# Editing an antibody Fv against a Dyella response regulator

The starting design is an antibody Fv modelled against a DNA-binding OmpR family response regulator from Dyella, possibly a single domain of it. The Fv sits across a short helix, the following loop and the C-terminal helix.

Target: MLVVEDRAELRDSLRFLIERHGHEVLLAASAEEGLAVLRARPDVSLLLTDIGLPGLDGWGLARQARVLRGQLPVIYMSGHAGAEWQAQGVPDSAFLAKPFAMDDLLGWMKALLGAAR

Starting design: VH: EVQLVQSGAEVKKPGASVKVSCKASGYTFTDYIMHWVRQAPGQGLEWIGGIVPDSGRTKYRQKFQGRVTMTADTSTSTVYMELSSLRSEDTAVYYCARLDYDPSGLRSRDYLGVWGQGTLVTVSS VL: DVQVTQSPSSLSASVGDRVTITCRSSQSLQGILGKGYLSWYLHKPGKAPQLLIYEGSSRFSGVPDRFSGSGSGTDFTLTISSLQPEDFATYYCMQSYEYPYTFGQGTKVEIK

Numbering is sequential along each chain; binder residues are marked VH or VL, and unmarked residues belong to the target. VH CDR loops surround the helix from G82 to Q88, converging on Q86. VL CDR loops meet P91 and D92, and both chains reach the hydrophobic patch formed by W108, A111 and L112. All structures and effects on binding are computed, not measured. Each round edits the parent, the best design so far.

## Round 1

VH L106D replaces a leucine resting against W108, and VL Y37K replaces a tyrosine hydrogen-bonded to the side chain and backbone of D92. In this binder, the pair is predicted to reduce binding sharply, and the parent stays.

The variant cannot be placed reliably. A charge beside W108 and the loss of the tyrosine's bonds are both plausible causes.

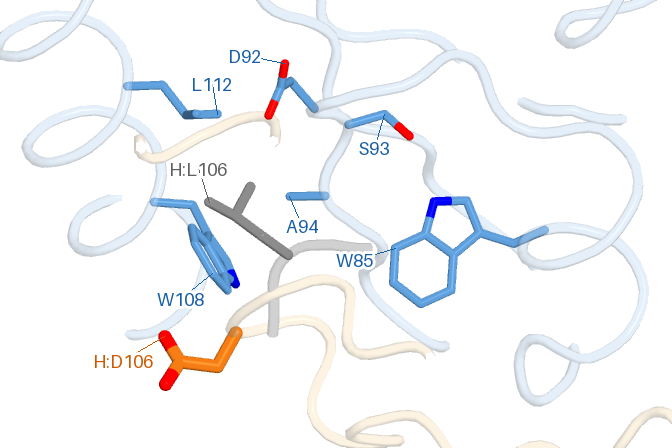
VH L106D overlaid on the parent's pose near W85, W108 and L112, with the old side chain gray, the new one orange and target residues blue. Here and below, any dashes link polar atoms that lie close in one sampled model; only those that persist from model to model count as bonds in the text.

## Round 2

VH V52A joins VL I32N/Y99L. VL I32 lies against P73, D92 and L112, its backbone bonding to D92; the other two residues only graze the short helix. This set is flagged as probably much looser than the parent and is dropped.

No dependable pose emerges. Asparagine may suit the nonpolar surface of P73 and L112 poorly, though its effect is not isolated.

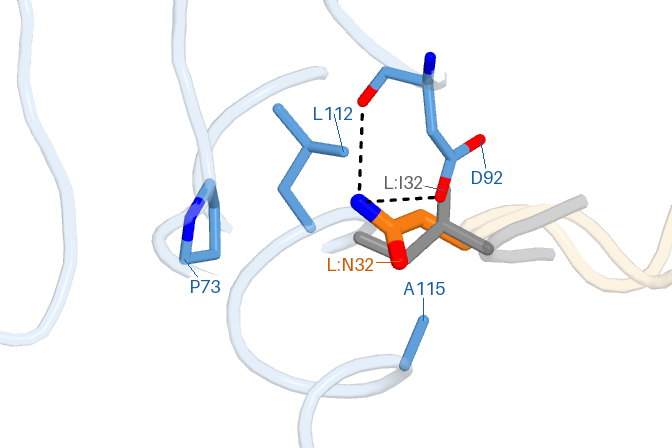
VL I32N with P73, D92, L112 and A115.

## Round 3

VH D100L accompanies VL G31A/Y97A. VL Y97 leans on P91, while VH D100 and VL G31 skim Q86 and D92, respectively. The edited binder is expected to bind less avidly than the parent, which is kept.

Its placement is uncertain. Aromatic rings pair well with proline, so removing the tyrosine may account for the loss.

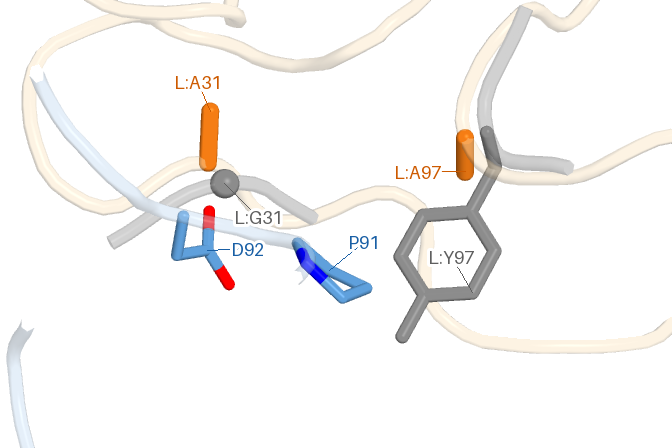
VL G31A/Y97A with P91 and D92.

## Round 4

VH D110Q alters a CDR-H3 hydrogen-bond partner of Q86, and VL Y101D alters a CDR-L3 residue with no lasting target contact. In this binder, the pair boosts predicted binding, and both edits enter the parent.

VH Q110 keeps the bond and also packs against Q86, while VL D101 still lacks a stable contact. VH V52 now presses on E84, and VH R107 gains packing and a hydrogen bond at the G89 backbone. A closer fit around the short helix may explain the gain, but either edit could be responsible.

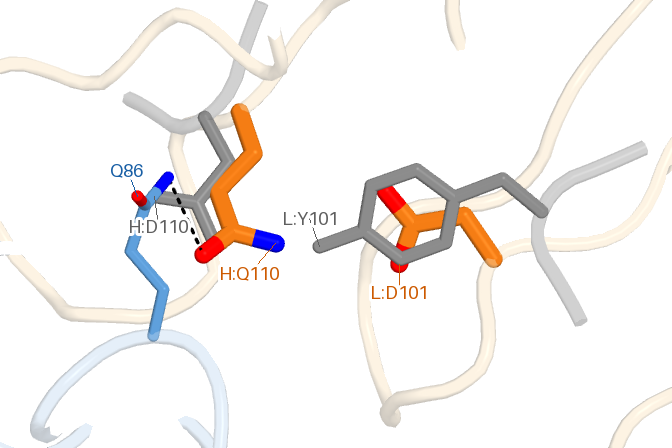
VH D110Q and VL Y101D with Q86.

## Round 5

The edits are VH I33Q/D54Y/S104M. VH I33 covers A83, Q86 and A87, VH D54 sits near the like-charged E84, and VH S104 brushes W108. The trio is flagged as probably far looser than the parent and is discarded.

VH Y54 packs against E84, and VH M104 makes only glancing contact. VH Q33 trades its packing for a bond to the A83 backbone, and backbone bonds from VH D31 and VH L99 disappear. Loosening the hold on this helix likely outweighs any relief of charge repulsion.

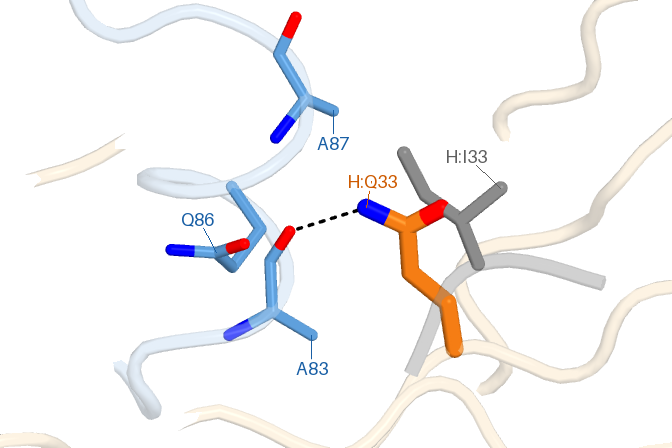
VH I33Q with A83, Q86 and A87.

## Round 6

VH R107Y comes with VL L33W. The arginine lies against W85 and G89 and bonds to the backbones of Q86, G89 and S93; the leucine touches A111. By prediction, this binder should bind less avidly than the parent, which stands.

VL W33 spreads over D92, A111, L112 and A115, but VH Y107 hardly engages the target and VH Q110 loses Q86. The added nonpolar contact apparently cannot repay the lost hydrogen bonds.

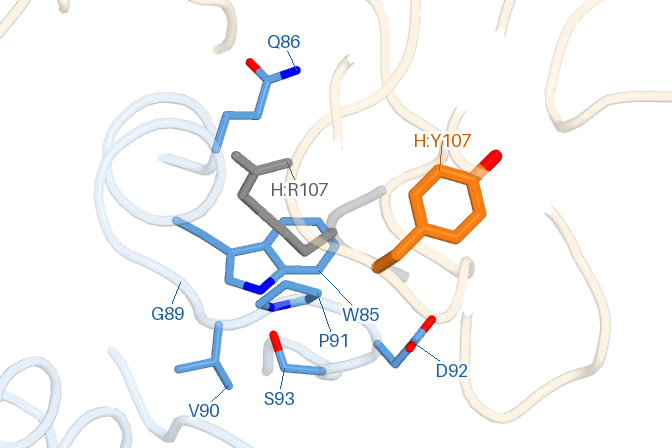
VH R107Y with W85, Q86, G89 and S93.

## Round 7

VH I33N/V52S changes two residues that together cover A83, E84, Q86 and A87. In this binder, the pair reduces predicted binding and is not kept.

VH N33 touches A83 and bonds to its backbone but leaves Q86 and A87. VH S52 only skims the helix, and VH L99 loses its backbone bond to Q86. Small polar side chains seem a poor match for this alanine-bearing face.

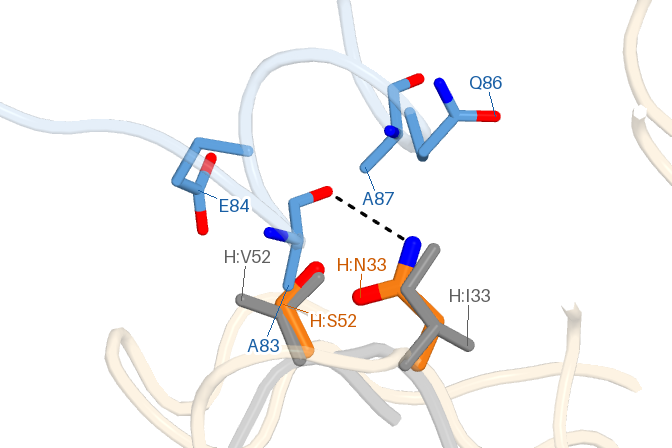
VH I33N/V52S with A83, E84, Q86 and A87.

## Round 8

VH P53L/R107Y replaces a CDR-H2 proline in light contact with A83, along with the arginine that bonds to the target backbone. The pair is flagged as probably much looser than the parent, which remains.

No pose is well defined. Losing the arginine plausibly hurts again, and removing the proline may also unsettle CDR-H2.

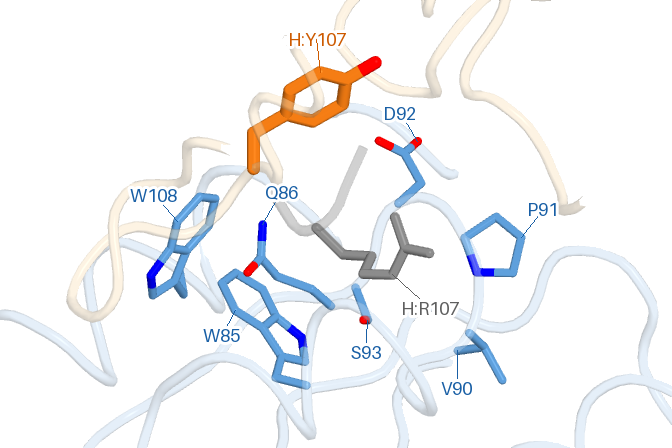
VH R107Y overlaid on the parent's pose near W85, Q86, D92 and S93.

## Round 9

VH S104H is paired with VL I32W. The serine grazes W108, while the isoleucine meets D92 through packing and a backbone bond. This binder is expected to bind about as avidly as the parent, which is retained.

VL W32 keeps those contacts and adds Q71, L72, P73 and L112, while VH H104 stays peripheral. However, Q86 loses its bond to the VH I33 backbone and its packing with VH L99, so gains and losses may cancel.

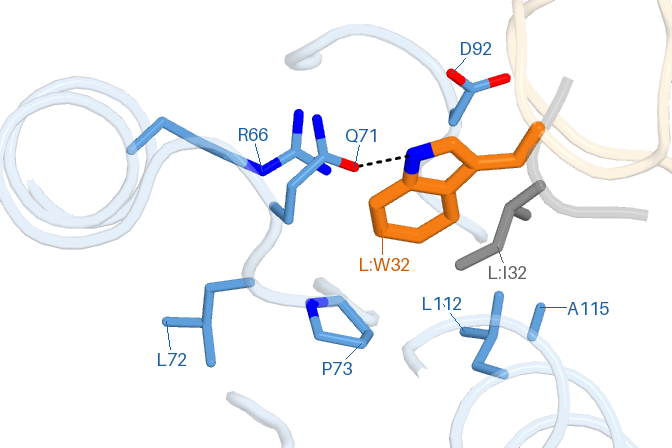
VL I32W with Q71, L72, P73, D92 and L112.

## Round 10

VH V52R/R107M replaces the valine over A83 and E84 and the arginine beside W85 and G89. In this binder, the pair is computed to reduce binding, leaving the parent unchanged.

VH R52 forms a salt bridge with E84, but VH R57 loses its own and VH S55 loses its hydrogen bond there. VH M107 preserves the packing without the hydrogen bonds. The new bridge thus appears to be only an exchange, leaving the lost bonds uncompensated.

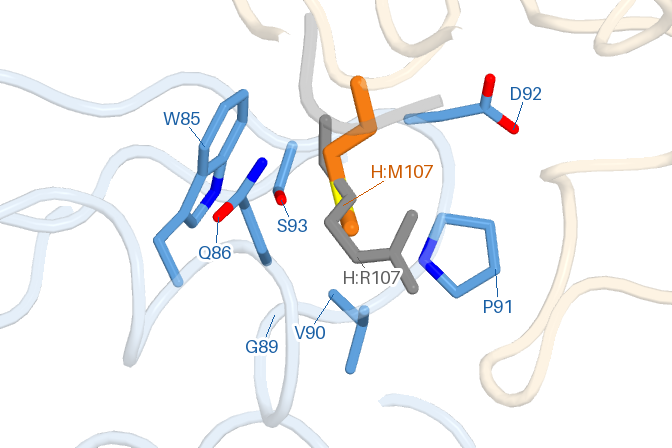
VH R107M with W85, Q86, G89 and S93.

## Round 11

VH V52W/L106K/R107Y alters the valine on A83 and E84, the leucine on D92 and W108, and the backbone-binding arginine. The set is flagged as probably far looser than the parent and is set aside.

Without a reliable pose, the cause is unresolved. Crowding at the helix, charge beside W108 and lost arginine bonds could all contribute.

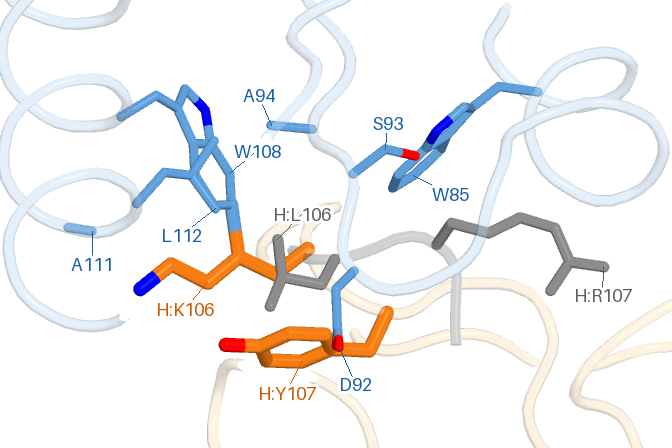
VH L106K/R107Y with W85, D92, S93 and W108.

## Round 12

VH I33D/Y101N changes two residues on the short helix: the isoleucine covers A83, Q86 and A87, and the tyrosine covers G82, W85 and Q86. This binder is predicted to bind far less avidly than the parent and is dropped.

The model settles on no clear placement. Short polar side chains probably cannot replace the broad packing of the original pair.

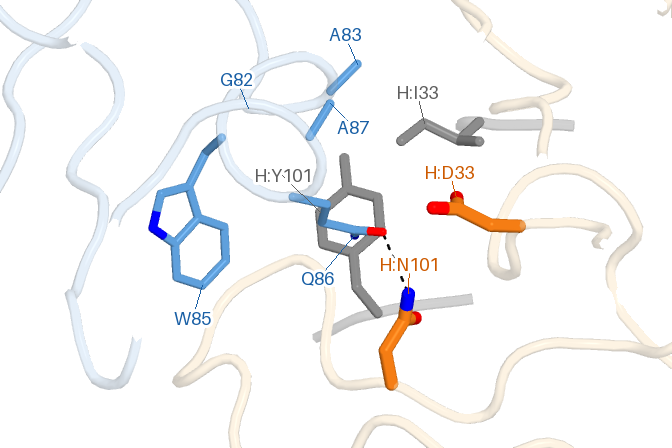
VH I33D/Y101N with G82, A83, W85, Q86 and A87.

## Round 13

VH L106N/Q110Y replaces the leucine against D92 and W108 and the glutamine bonded to Q86. In this binder, the pair greatly reduces predicted binding, so the parent stays.

VH N106 scarcely reaches W108, and VH Y110 touches Q86 without bonding. VH R107 also loses its W85 packing and its bonds to Q86 and G89, suggesting that the edited positions help hold CDR-H3 in place.

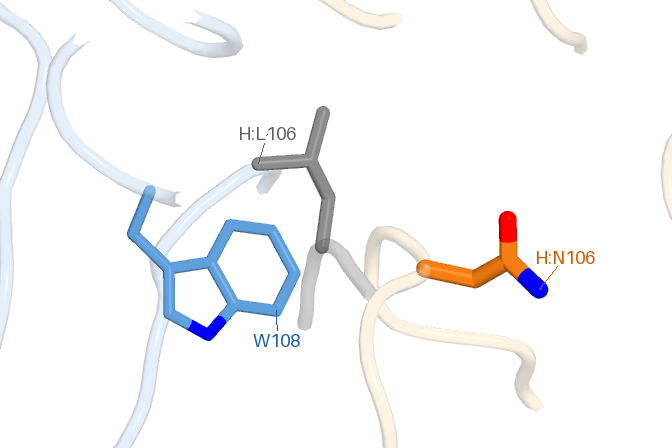
VH L106N beside W108, with the parent overlaid on the variant's pose.

## Round 14

The edits are VH I33V/L106I/S108T. The isoleucine lies on A83, Q86 and A87, the leucine lies on D92 and W108, and the serine bonds to the D92 backbone. The trio is flagged as probably tighter than the parent and is carried forward.

VH V33 retains A83 and Q86, and VH I106 retains W108. VL Y99 gains a bond to the Q86 backbone, but VH T108 has no persistent contact and VH R107 loses its S93 bond. The main nonpolar contacts survive, yet the contacts alone do not explain the gain.

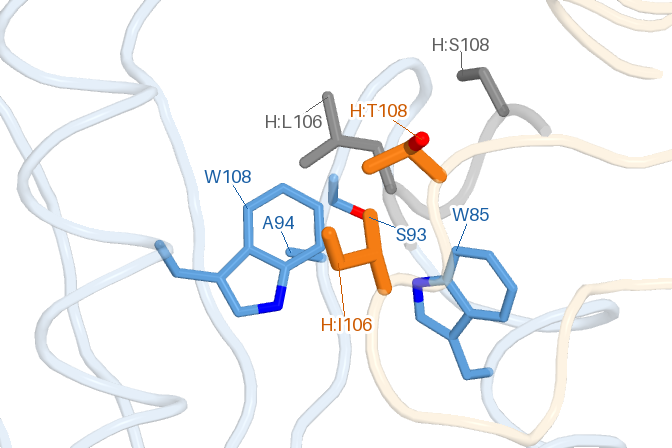
VH L106I/S108T near W85, S93, A94 and W108, with the earlier binder overlaid on the variant's pose.

## Round 15

VH V33M/S55A replaces the valine on A83 and Q86 and a serine hydrogen-bonded to E84. This binder is expected to bind more avidly than the parent, and both edits are adopted.

VH M33 reaches A87 while keeping A83, Q86 and the backbone bond. VH A55 only brushes E84, and VL Y37 loses its packing against D92. The flexible, nonpolar methionine may fit the helix better, although the two edits are not separated.

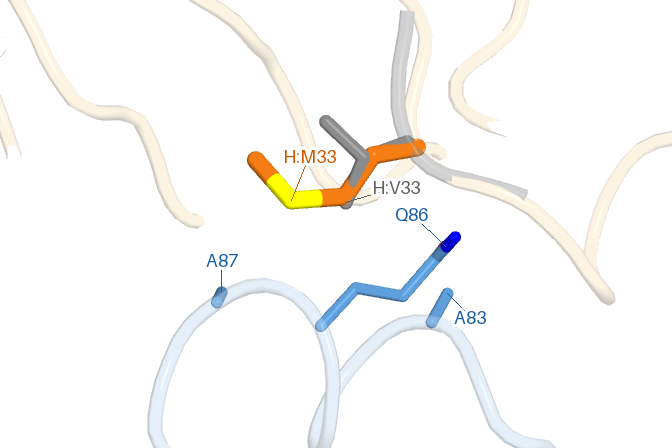
VH V33M with A83, Q86 and A87.

## Final design and target preferences

The best design comes from round 15. It carries VH I33M/S55A/L106I/S108T/D110Q and VL Y101D, has a confidently modelled interface, and is predicted to bind far better than the start.

Final design: VH: EVQLVQSGAEVKKPGASVKVSCKASGYTFTDYMMHWVRQAPGQGLEWIGGIVPDAGRTKYRQKFQGRVTMTADTSTSTVYMELSSLRSEDTAVYYCARLDYDPSGIRTRQYLGVWGQGTLVTVSS VL: DVQVTQSPSSLSASVGDRVTITCRSSQSLQGILGKGYLSWYLHKPGKAPQLLIYEGSSRFSGVPDRFSGSGSGTDFTLTISSLQPEDFATYYCMQSYEYPDTFGQGTKVEIK

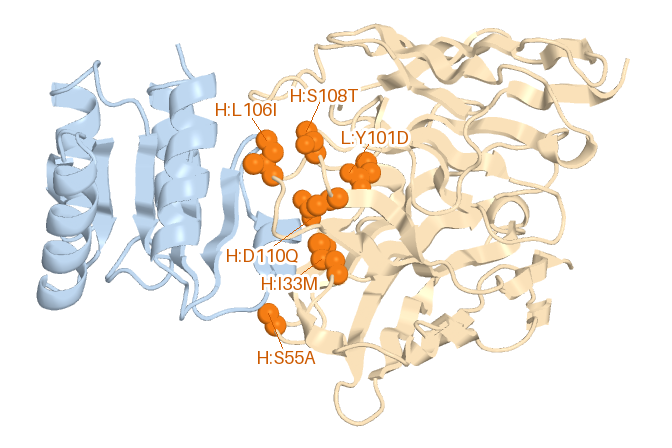
The whole final complex, with the target pale blue, the binder pale orange and side chains that differ from the start as orange spheres.

Because every round combines edits, preferences at single positions are inferences. On the short helix, the predictions favor nonpolar cover from methionine, valine or isoleucine at VH 33, valine at VH 52 and the ring of VH Y101. They also favor glutamine at VH 110 against Q86 and keeping the salt bridge from VH R57 to E84.

Beyond that helix, they favor a branched hydrophobic residue at VH 106 against W108, and arginine at VH 107, which both packs and bonds to the target backbone. The favored designs keep VL Y37 and VL Y97 around P91 and D92, with a hydrophobic residue at VL 32.

The predictions argue against polar or charged side chains at VH 33 and VH 106, against replacing VH V52 or VH R107, and against adding bulk at the rim at the expense of contacts around Q86.